# Designing a minibinder for a Sel1 repeat protein

The target is a Sel1 repeat family protein from Pseudomonadota.

Target sequence: MDILELAGYAPLKQLMESAQAGDVNAQYNLGVLYFEGKDAPQDYMEAAKWYGAAADQGDKQAQFNLGLMFYRGIGLPQNYEYAYQLFEQAANQGDERARLGMSAILTEAPPDIAAKIKSISHNQLN

Starting binder: SEVEAELRRIEADFEAGRITFDEALSRANDVMRRDAAENGENNGRLEEGPSSPEKFARARRAAEQ

Computed backbone of the complex, before any changes:
Amino acid sequence: MDILELAGYAPLKQLMESAQAGDVNAQYNLGVLYFEGKDAPQDYMEAAKWYGAAADQGDKQAQFNLGLMFYRGIGLPQNYEYAYQLFEQAANQGDERARLGMSAILTEAPPDIAAKIKSISHNQLN
Amino acid sequence: SEVEAELRRIEADFEAGRITFDEALSRANDVMRRDAAENGENNGRLEEGPSSPEKFARARRAAEQ
Repeated sequence: MDILELAGYAPLKQLMESAQAGDVNAQYNLGVLYFEGKDAPQDYMEAAKWYGAAADQGDKQAQFNLGLMFYRGIGLPQNYEYAYQLFEQAANQGDERARLGMSAILTEAPPDIAAKIKSISHNQLN
Repeated sequence: SEVEAELRRIEADFEAGRITFDEALSRANDVMRRDAAENGENNGRLEEGPSSPEKFARARRAAEQ
């Protein structure tokens, strides 16, 4: 019996099965549930994992949310470079909030990190 | 559009230093939430987690304890 069933999260089990099968909406929703901890045990690392799966499939909302998690260091070590890349992907898909995140990173990051981010963006990440 | 113009104004306020990133994000989320509600958009998505400044502030406090 898995921990989700013991904690009374049987509907979450069905959502997880869909997410594991590659359903991007399920992956995004699972990220939200783990982040909030209302219908699942709160687990910021697990939230980041599922947002990452959805973001890898090009989901702009997951890209933005995972970007925020890297920007703020929630559930994973803070990382301006990863956050910027994710915000840029989301912005390229029309998420206007992601442009705020890109601007914030370039303003807040140490100069050597900001320069590295600009260099990586020009080179399209290798 | 009016949404794009408001978001651009929010970004300008942030870049000018008149508001913080958290304030800018909160205002941007409100603009987008109002637009989605007025257009009746619903794609089966749950409420956003870390993009909500209130929910993010709660998450940050919990992580610090």

All structures here are computer models, and every effect on binding is predicted from them rather than measured.

## Helix 2 and the loop that follows

What do the binder substitutions Asp22→Trp and Met32→Glu do?

Prediction: They are expected to diminish binding, so the parent, meaning the best design so far, stays. In helix 2, Asp22 forms a salt bridge with target Arg72 and Met32 lies against target Arg97. The mutant cannot be placed reliably, leaving the cause unclear.

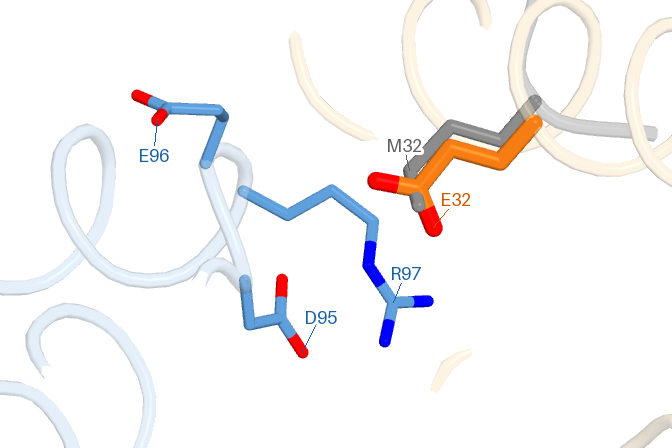
Met32→Glu near target Asp95, Glu96 and Arg97, with the old side chain gray, the new one orange and target residues blue. Here and below, any dashes link polar atoms that lie close in one sampled model; only those that persist from model to model count as bonds in the text.

How does Phe21→Tyr fare with Arg60→Ile?

Prediction: Modelled binding hardly changes, and neither is kept. Tyr21 retains most of phenylalanine's contacts, losing target Leu68 but hydrogen bonding to the backbone of target Arg97. In helix 3, Ile60 rests against target Arg72, removing a close pairing of positive charges.

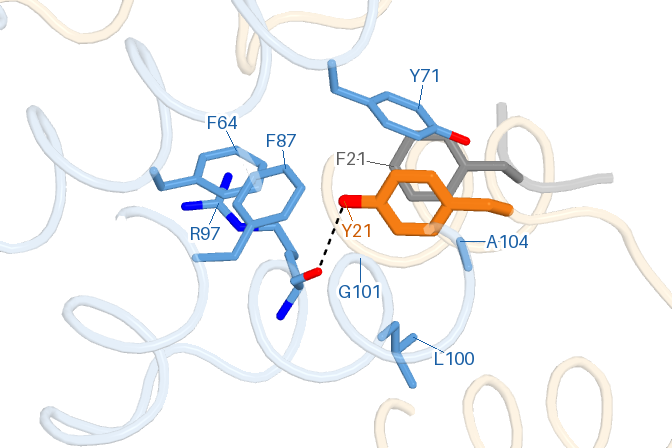
Phe21→Tyr among target Tyr71, Arg97, Leu100 and Ala104.

What happens with Pro50→Ala in the loop?

Prediction: Binding is predicted to hold steady, and the parent stays. Pro50 nestles among target Phe35, Tyr51, Asn65, Leu68 and Met69, whereas Ala50 makes no consistent contact. The contacts do not explain why this loss is tolerated.

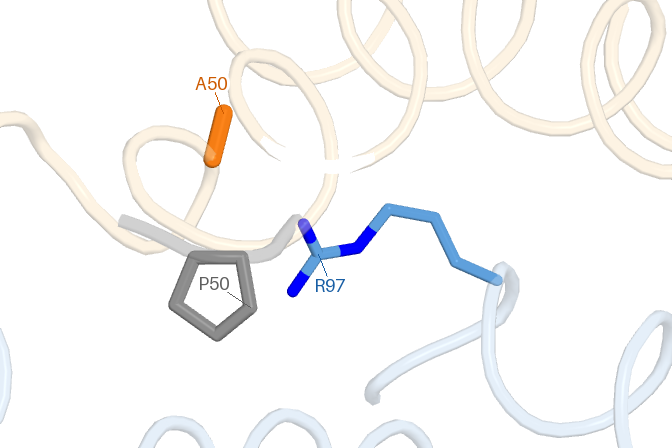
Pro50→Ala with target Arg97, the old binder overlaid on the new pose.

What follows from Arg45→Ser and Gly49→Tyr?

Prediction: This loop mutant is predicted to bind less well and is dropped. Arg45 hydrogen bonds to target Asn25 and Gln61, leans on target Tyr28 and forms a salt bridge with target Asp59. Serine is probably too short for that network, and tyrosine may crowd the surface that Gly49 skims. With no dependable pose, neither explanation is established.

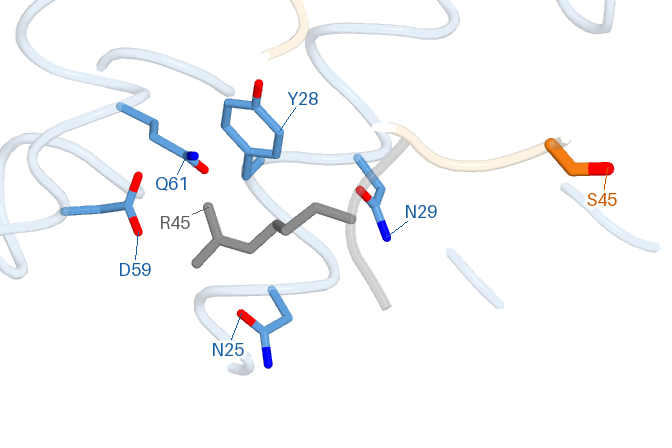
Arg45→Ser overlaid on the parent's pose, near target Asn25, Tyr28, Asp59 and Gln61.

## The binder's aromatic residues and loop

What is the effect of Glu11→Val with Phe21→Trp?

Prediction: Computed binding is about the same, so neither carries forward. Val11 still touches target Leu100, and Trp21 meets the same residues as phenylalanine, suggesting room for a larger ring. Elsewhere, binder Asp22 loses its salt bridge while binder Phe56 gains contact with target Leu68.

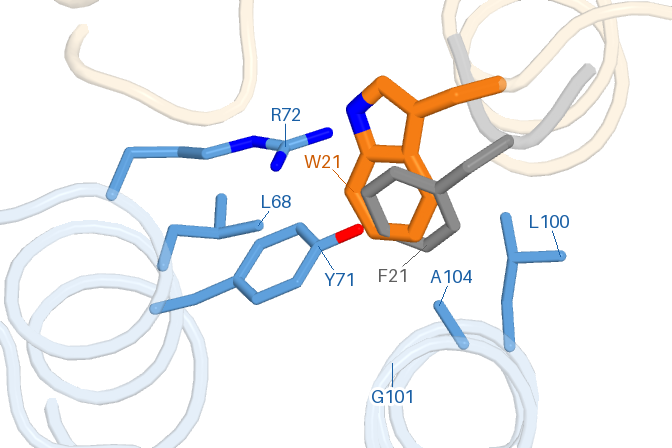
Phe21→Trp among target Leu68, Tyr71, Leu100 and Ala104.

What if Phe14→Trp accompanies Gly49→Trp?

Prediction: The pair is predicted to diminish binding and is discarded. In the parent, Phe14 of helix 1 covers target Ser103 and Ala104, while Gly49 grazes target Val32, Phe35, Glu36 and Tyr51. Either tryptophan could be too bulky, but the mutant's placement is too uncertain to tell.

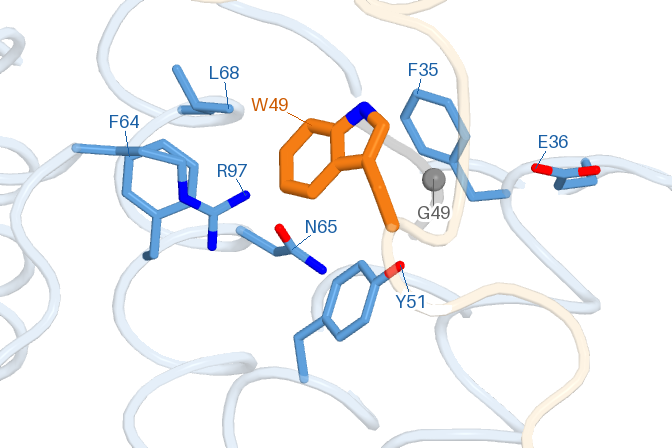
Gly49→Trp overlaid on the parent's pose, near target Phe35, Glu36 and Tyr51.

Does Ser51→Glu make a difference?

Prediction: Little change in binding is expected, and serine stays. Binder Ser51 sits against target Phe64. Glutamate only brushes that ring and target Asn65, Leu68 and Arg97, so its new charge gains no salt bridge.

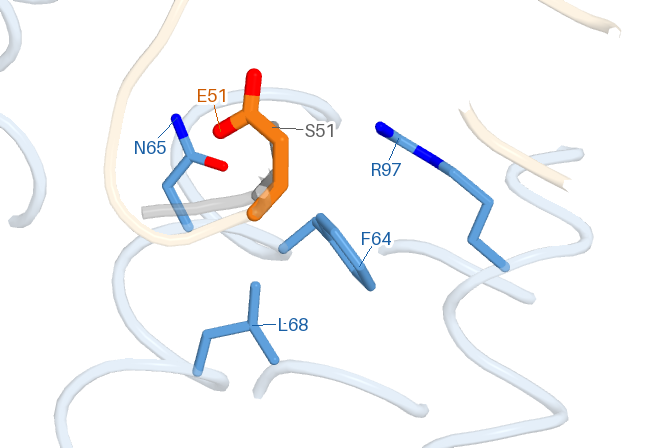
Ser51→Glu near target Phe64, Asn65, Leu68 and Arg97.

How about Arg45→Val with Ala59→Leu?

Prediction: Modelled binding diminishes, and the parent stands. Valine cannot reproduce arginine's polar network, while leucine adds bulk where Ala59 of helix 3 meets target Tyr44. No reliable pose emerges. Both mutants lacking Arg45 fare worse, suggesting that it matters, though each carries a second substitution.

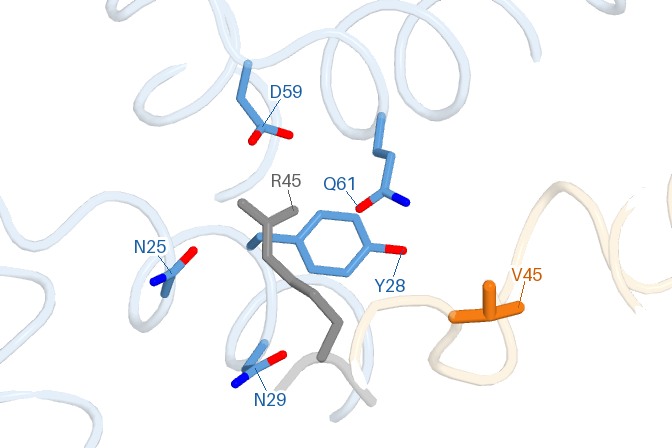
Arg45→Val overlaid on the parent's pose, near target Tyr28, Asp59 and Gln61.

What does Phe56→Asp do in helix 3?

Prediction: It leaves predicted binding about level and is not adopted. Phe56 contacts target Arg72 and Ile74. Aspartate gives up the isoleucine but forms a salt bridge with the arginine, so charge pairing may offset lost nonpolar contact.

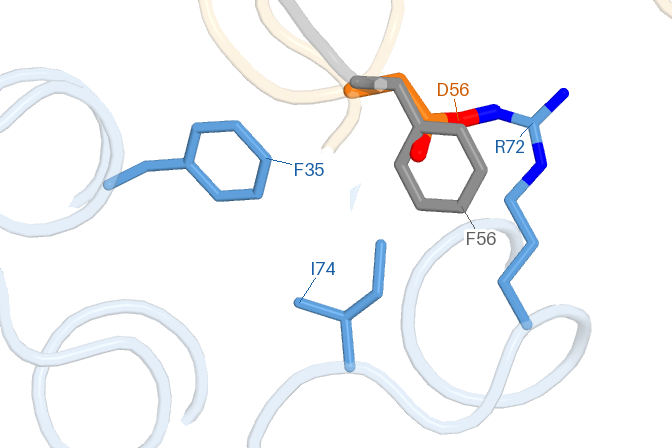
Phe56→Asp beside target Phe35, Arg72 and Ile74.

How does the loop respond to Leu46→Tyr and Gly49→Ser?

Prediction: Expected binding is similar, and the parent remains. Tyr46 keeps the backbone hydrogen bond to target Asn29 and trades target Val32 for Leu15. The backbone of Ser49 bonds to target Glu36. Binder Glu48 gains hydrogen bonds as Pro50 loses some packing, changes that may cancel out.

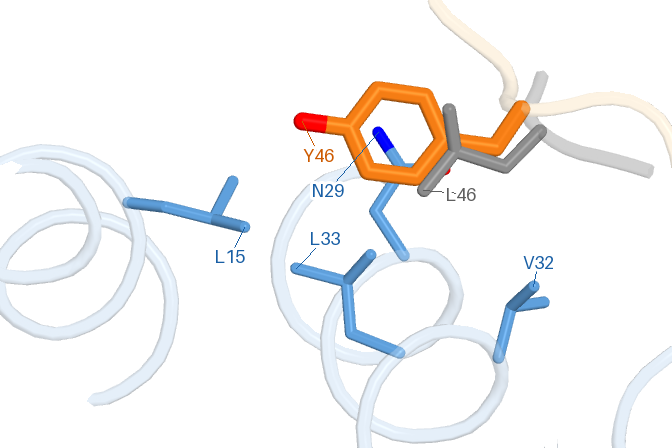
Leu46→Tyr among target Leu15, Asn29, Val32 and Leu33.

## Around target Leu100 and Leu68

What comes of Glu11→Phe with Pro50→Met?

Prediction: Computed binding barely moves, and neither is retained. Phe11 reaches target Arg99 as well as Leu100, and Met50 keeps proline's partners. Extra nonpolar bulk at these sites seems to offer little.

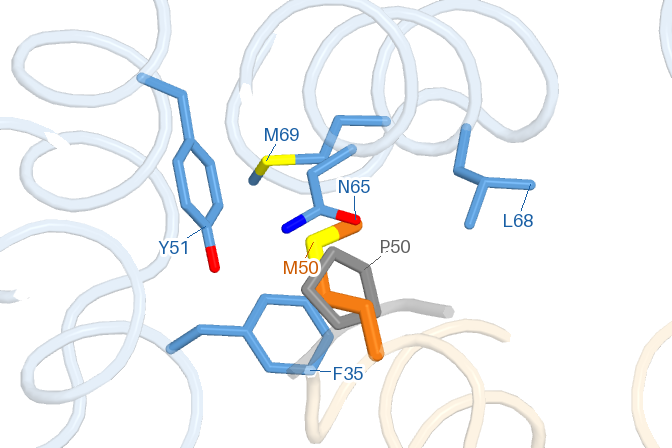
Pro50→Met among target Phe35, Tyr51, Asn65, Leu68 and Met69.

What does Glu11→Arg do alone?

Prediction: It is predicted to boost binding, and this mutant becomes the parent. Arg11 keeps glutamate's contact with target Leu100, adds packing against target Arg99 and forms a salt bridge with target Glu96. Reversing the charge near that acidic residue plausibly helps, since the Phe11 mutant has similar packing without a gain.

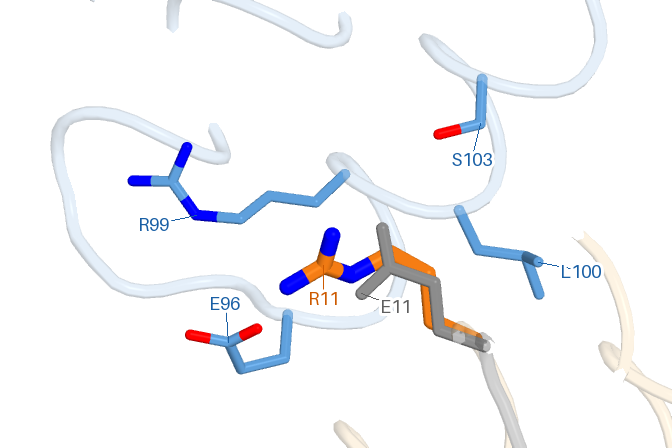
Glu11→Arg near target Glu96, Arg99 and Leu100.

How do Phe21→Leu and Leu25→Lys fare in helix 2?

Prediction: Together they greatly diminish modelled binding and are rejected. The parent's Phe21 covers a patch including target Tyr71 and Leu100, while Leu25 meets target Phe64 and Leu68. The mutant has no trustworthy pose. Losing the ring, placing a charge on a hydrophobic surface, or both could be responsible.

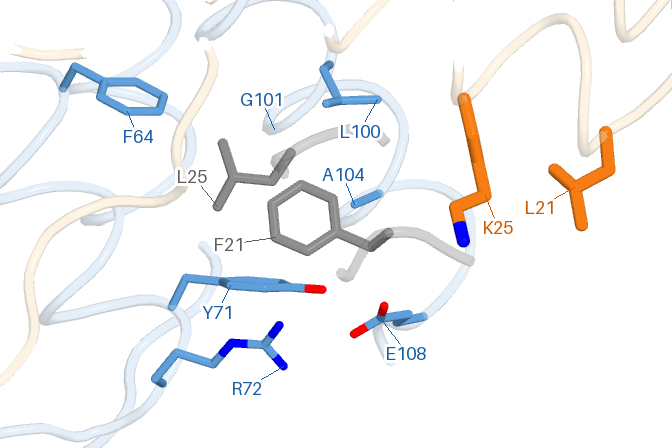
Phe21→Leu and Leu25→Lys overlaid on the parent's pose, near target Phe64, Tyr71 and Leu100.

## The loop with helices 1 and 3

What results from Glu48→Gly with Phe56→Met?

Prediction: A large boost in binding is predicted, and both enter the parent. Like glutamate, Gly48 only skims target Tyr28, Val32 and Glu36. Met56 keeps contact with target Arg72 and Ile74 and adds target Phe35. Glycine may relieve repulsion from target Glu36, and flexible methionine may fit better, but their contributions cannot be separated.

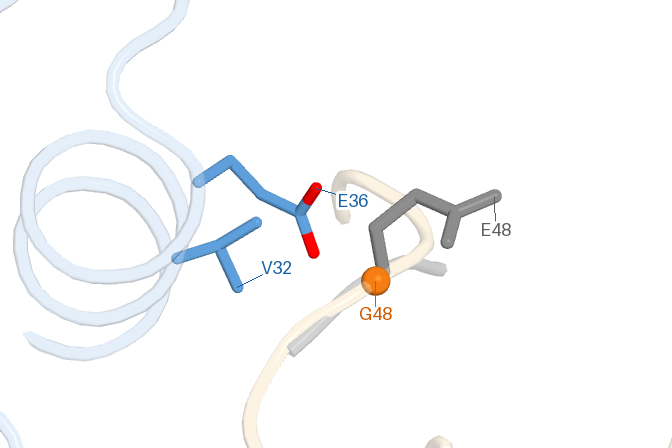
Glu48→Gly beside target Val32 and Glu36.

What if Arg11→Asn joins Gly49→Ile?

Prediction: Computed binding falls sharply, so the parent stays. Asn11 keeps target Leu100 but loses target Arg99. The backbone of Gly49 bonds to target Glu36 in this parent; that of Ile49 bonds instead to target Tyr51 and Asn65. Binder Pro50 loses target Tyr51 and Met69, suggesting that the loop shifts unfavorably despite its new bonds.

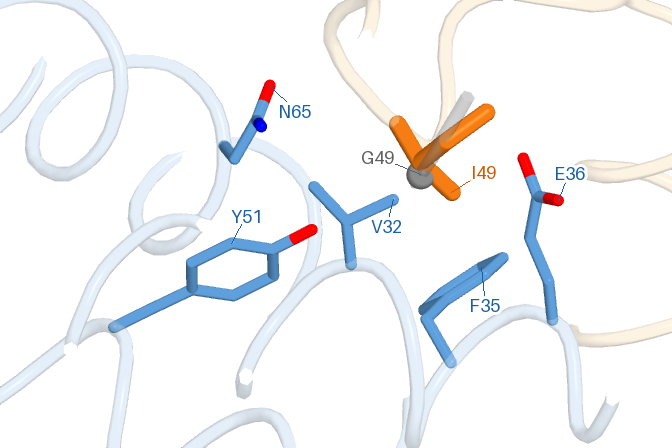
Gly49→Ile among target Phe35, Glu36, Tyr51 and Asn65.

And Arg11→Tyr with Gly49→Arg?

Prediction: These are expected to diminish binding greatly and are dropped. They replace the arginine lying on target Arg99 and Leu100 and the glycine bonded to target Glu36. Crowding at binder position 49 would fit the other bulky substitutions there, but no reliable pose confirms it.

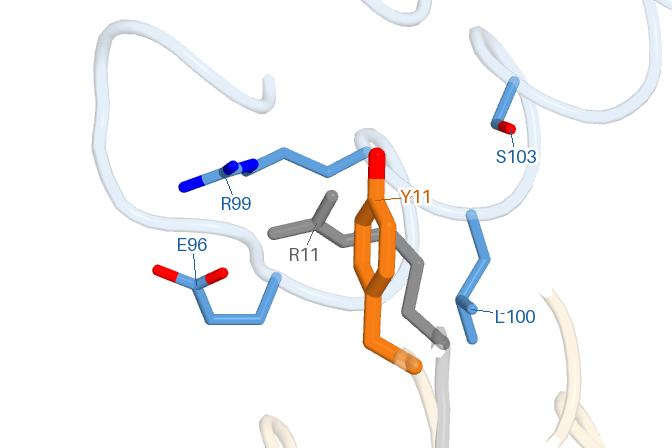
Arg11→Tyr near target Glu96, Arg99 and Leu100.

What do Asn43→Ser and Pro50→Ala do together?

Prediction: They boost predicted binding and are kept. Asn43 grazes target Asn25, while Ser43 has no lasting contact. Ala50 retains proline's packing and adds a backbone hydrogen bond to target Tyr51, possibly through the amide hydrogen that proline lacks. Binder Met56 also reaches target Leu68 and Met69. Because Pro50→Ala alone is neutral in the starting binder, the gain may depend on Ser43 or the inherited substitutions.

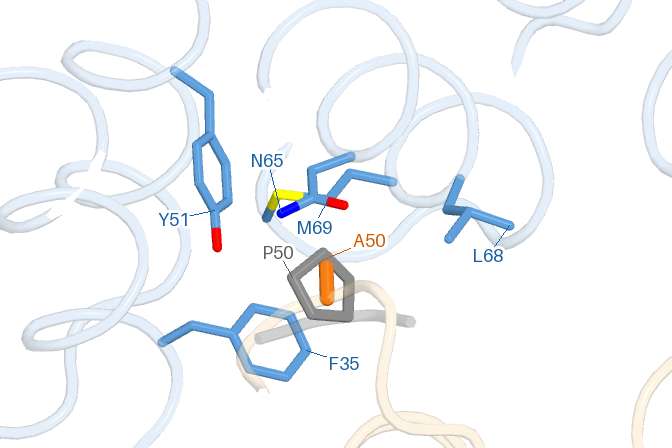
Pro50→Ala among target Phe35, Tyr51, Asn65 and Met69.

## What the target wants from a binder

The best design carries Glu11→Arg, Asn43→Ser, Glu48→Gly, Pro50→Ala and Phe56→Met. Its interface is confidently modelled, and it is predicted to bind far better than the start.

Final binder: SEVEAELRRIRADFEAGRITFDEALSRANDVMRRDAAENGENSGRLEGGASSPEKMARARRAAEQ

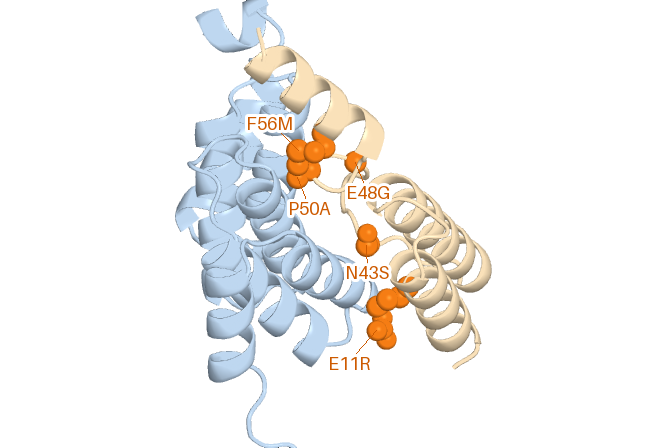
The final complex, with the target pale blue, the binder pale orange and substituted side chains as orange spheres.

On the binder's first two helices, the predictions favor arginine at 11, an aromatic ring at 21 and nonpolar leucine at 25, covering the surface from target Phe64 to Leu100. Only Arg11 shows a benefit in isolation, although its salt bridge to target Glu96 does not persist in the final model.

In the loop, they favor keeping Arg45 for the polar site around target Asp59, a hydrophobic residue at 46 against target Leu33, and small residues at 48 to 50. That compact loop does best alongside Met56, which spans target Phe35, Met69 and Ile74.

The predictions argue against bulk at binder position 49, shortening Arg45, and combining loss of the ring at 21 with a charge at 25. Each warning rests on paired substitutions, so the role of any single position remains an inference.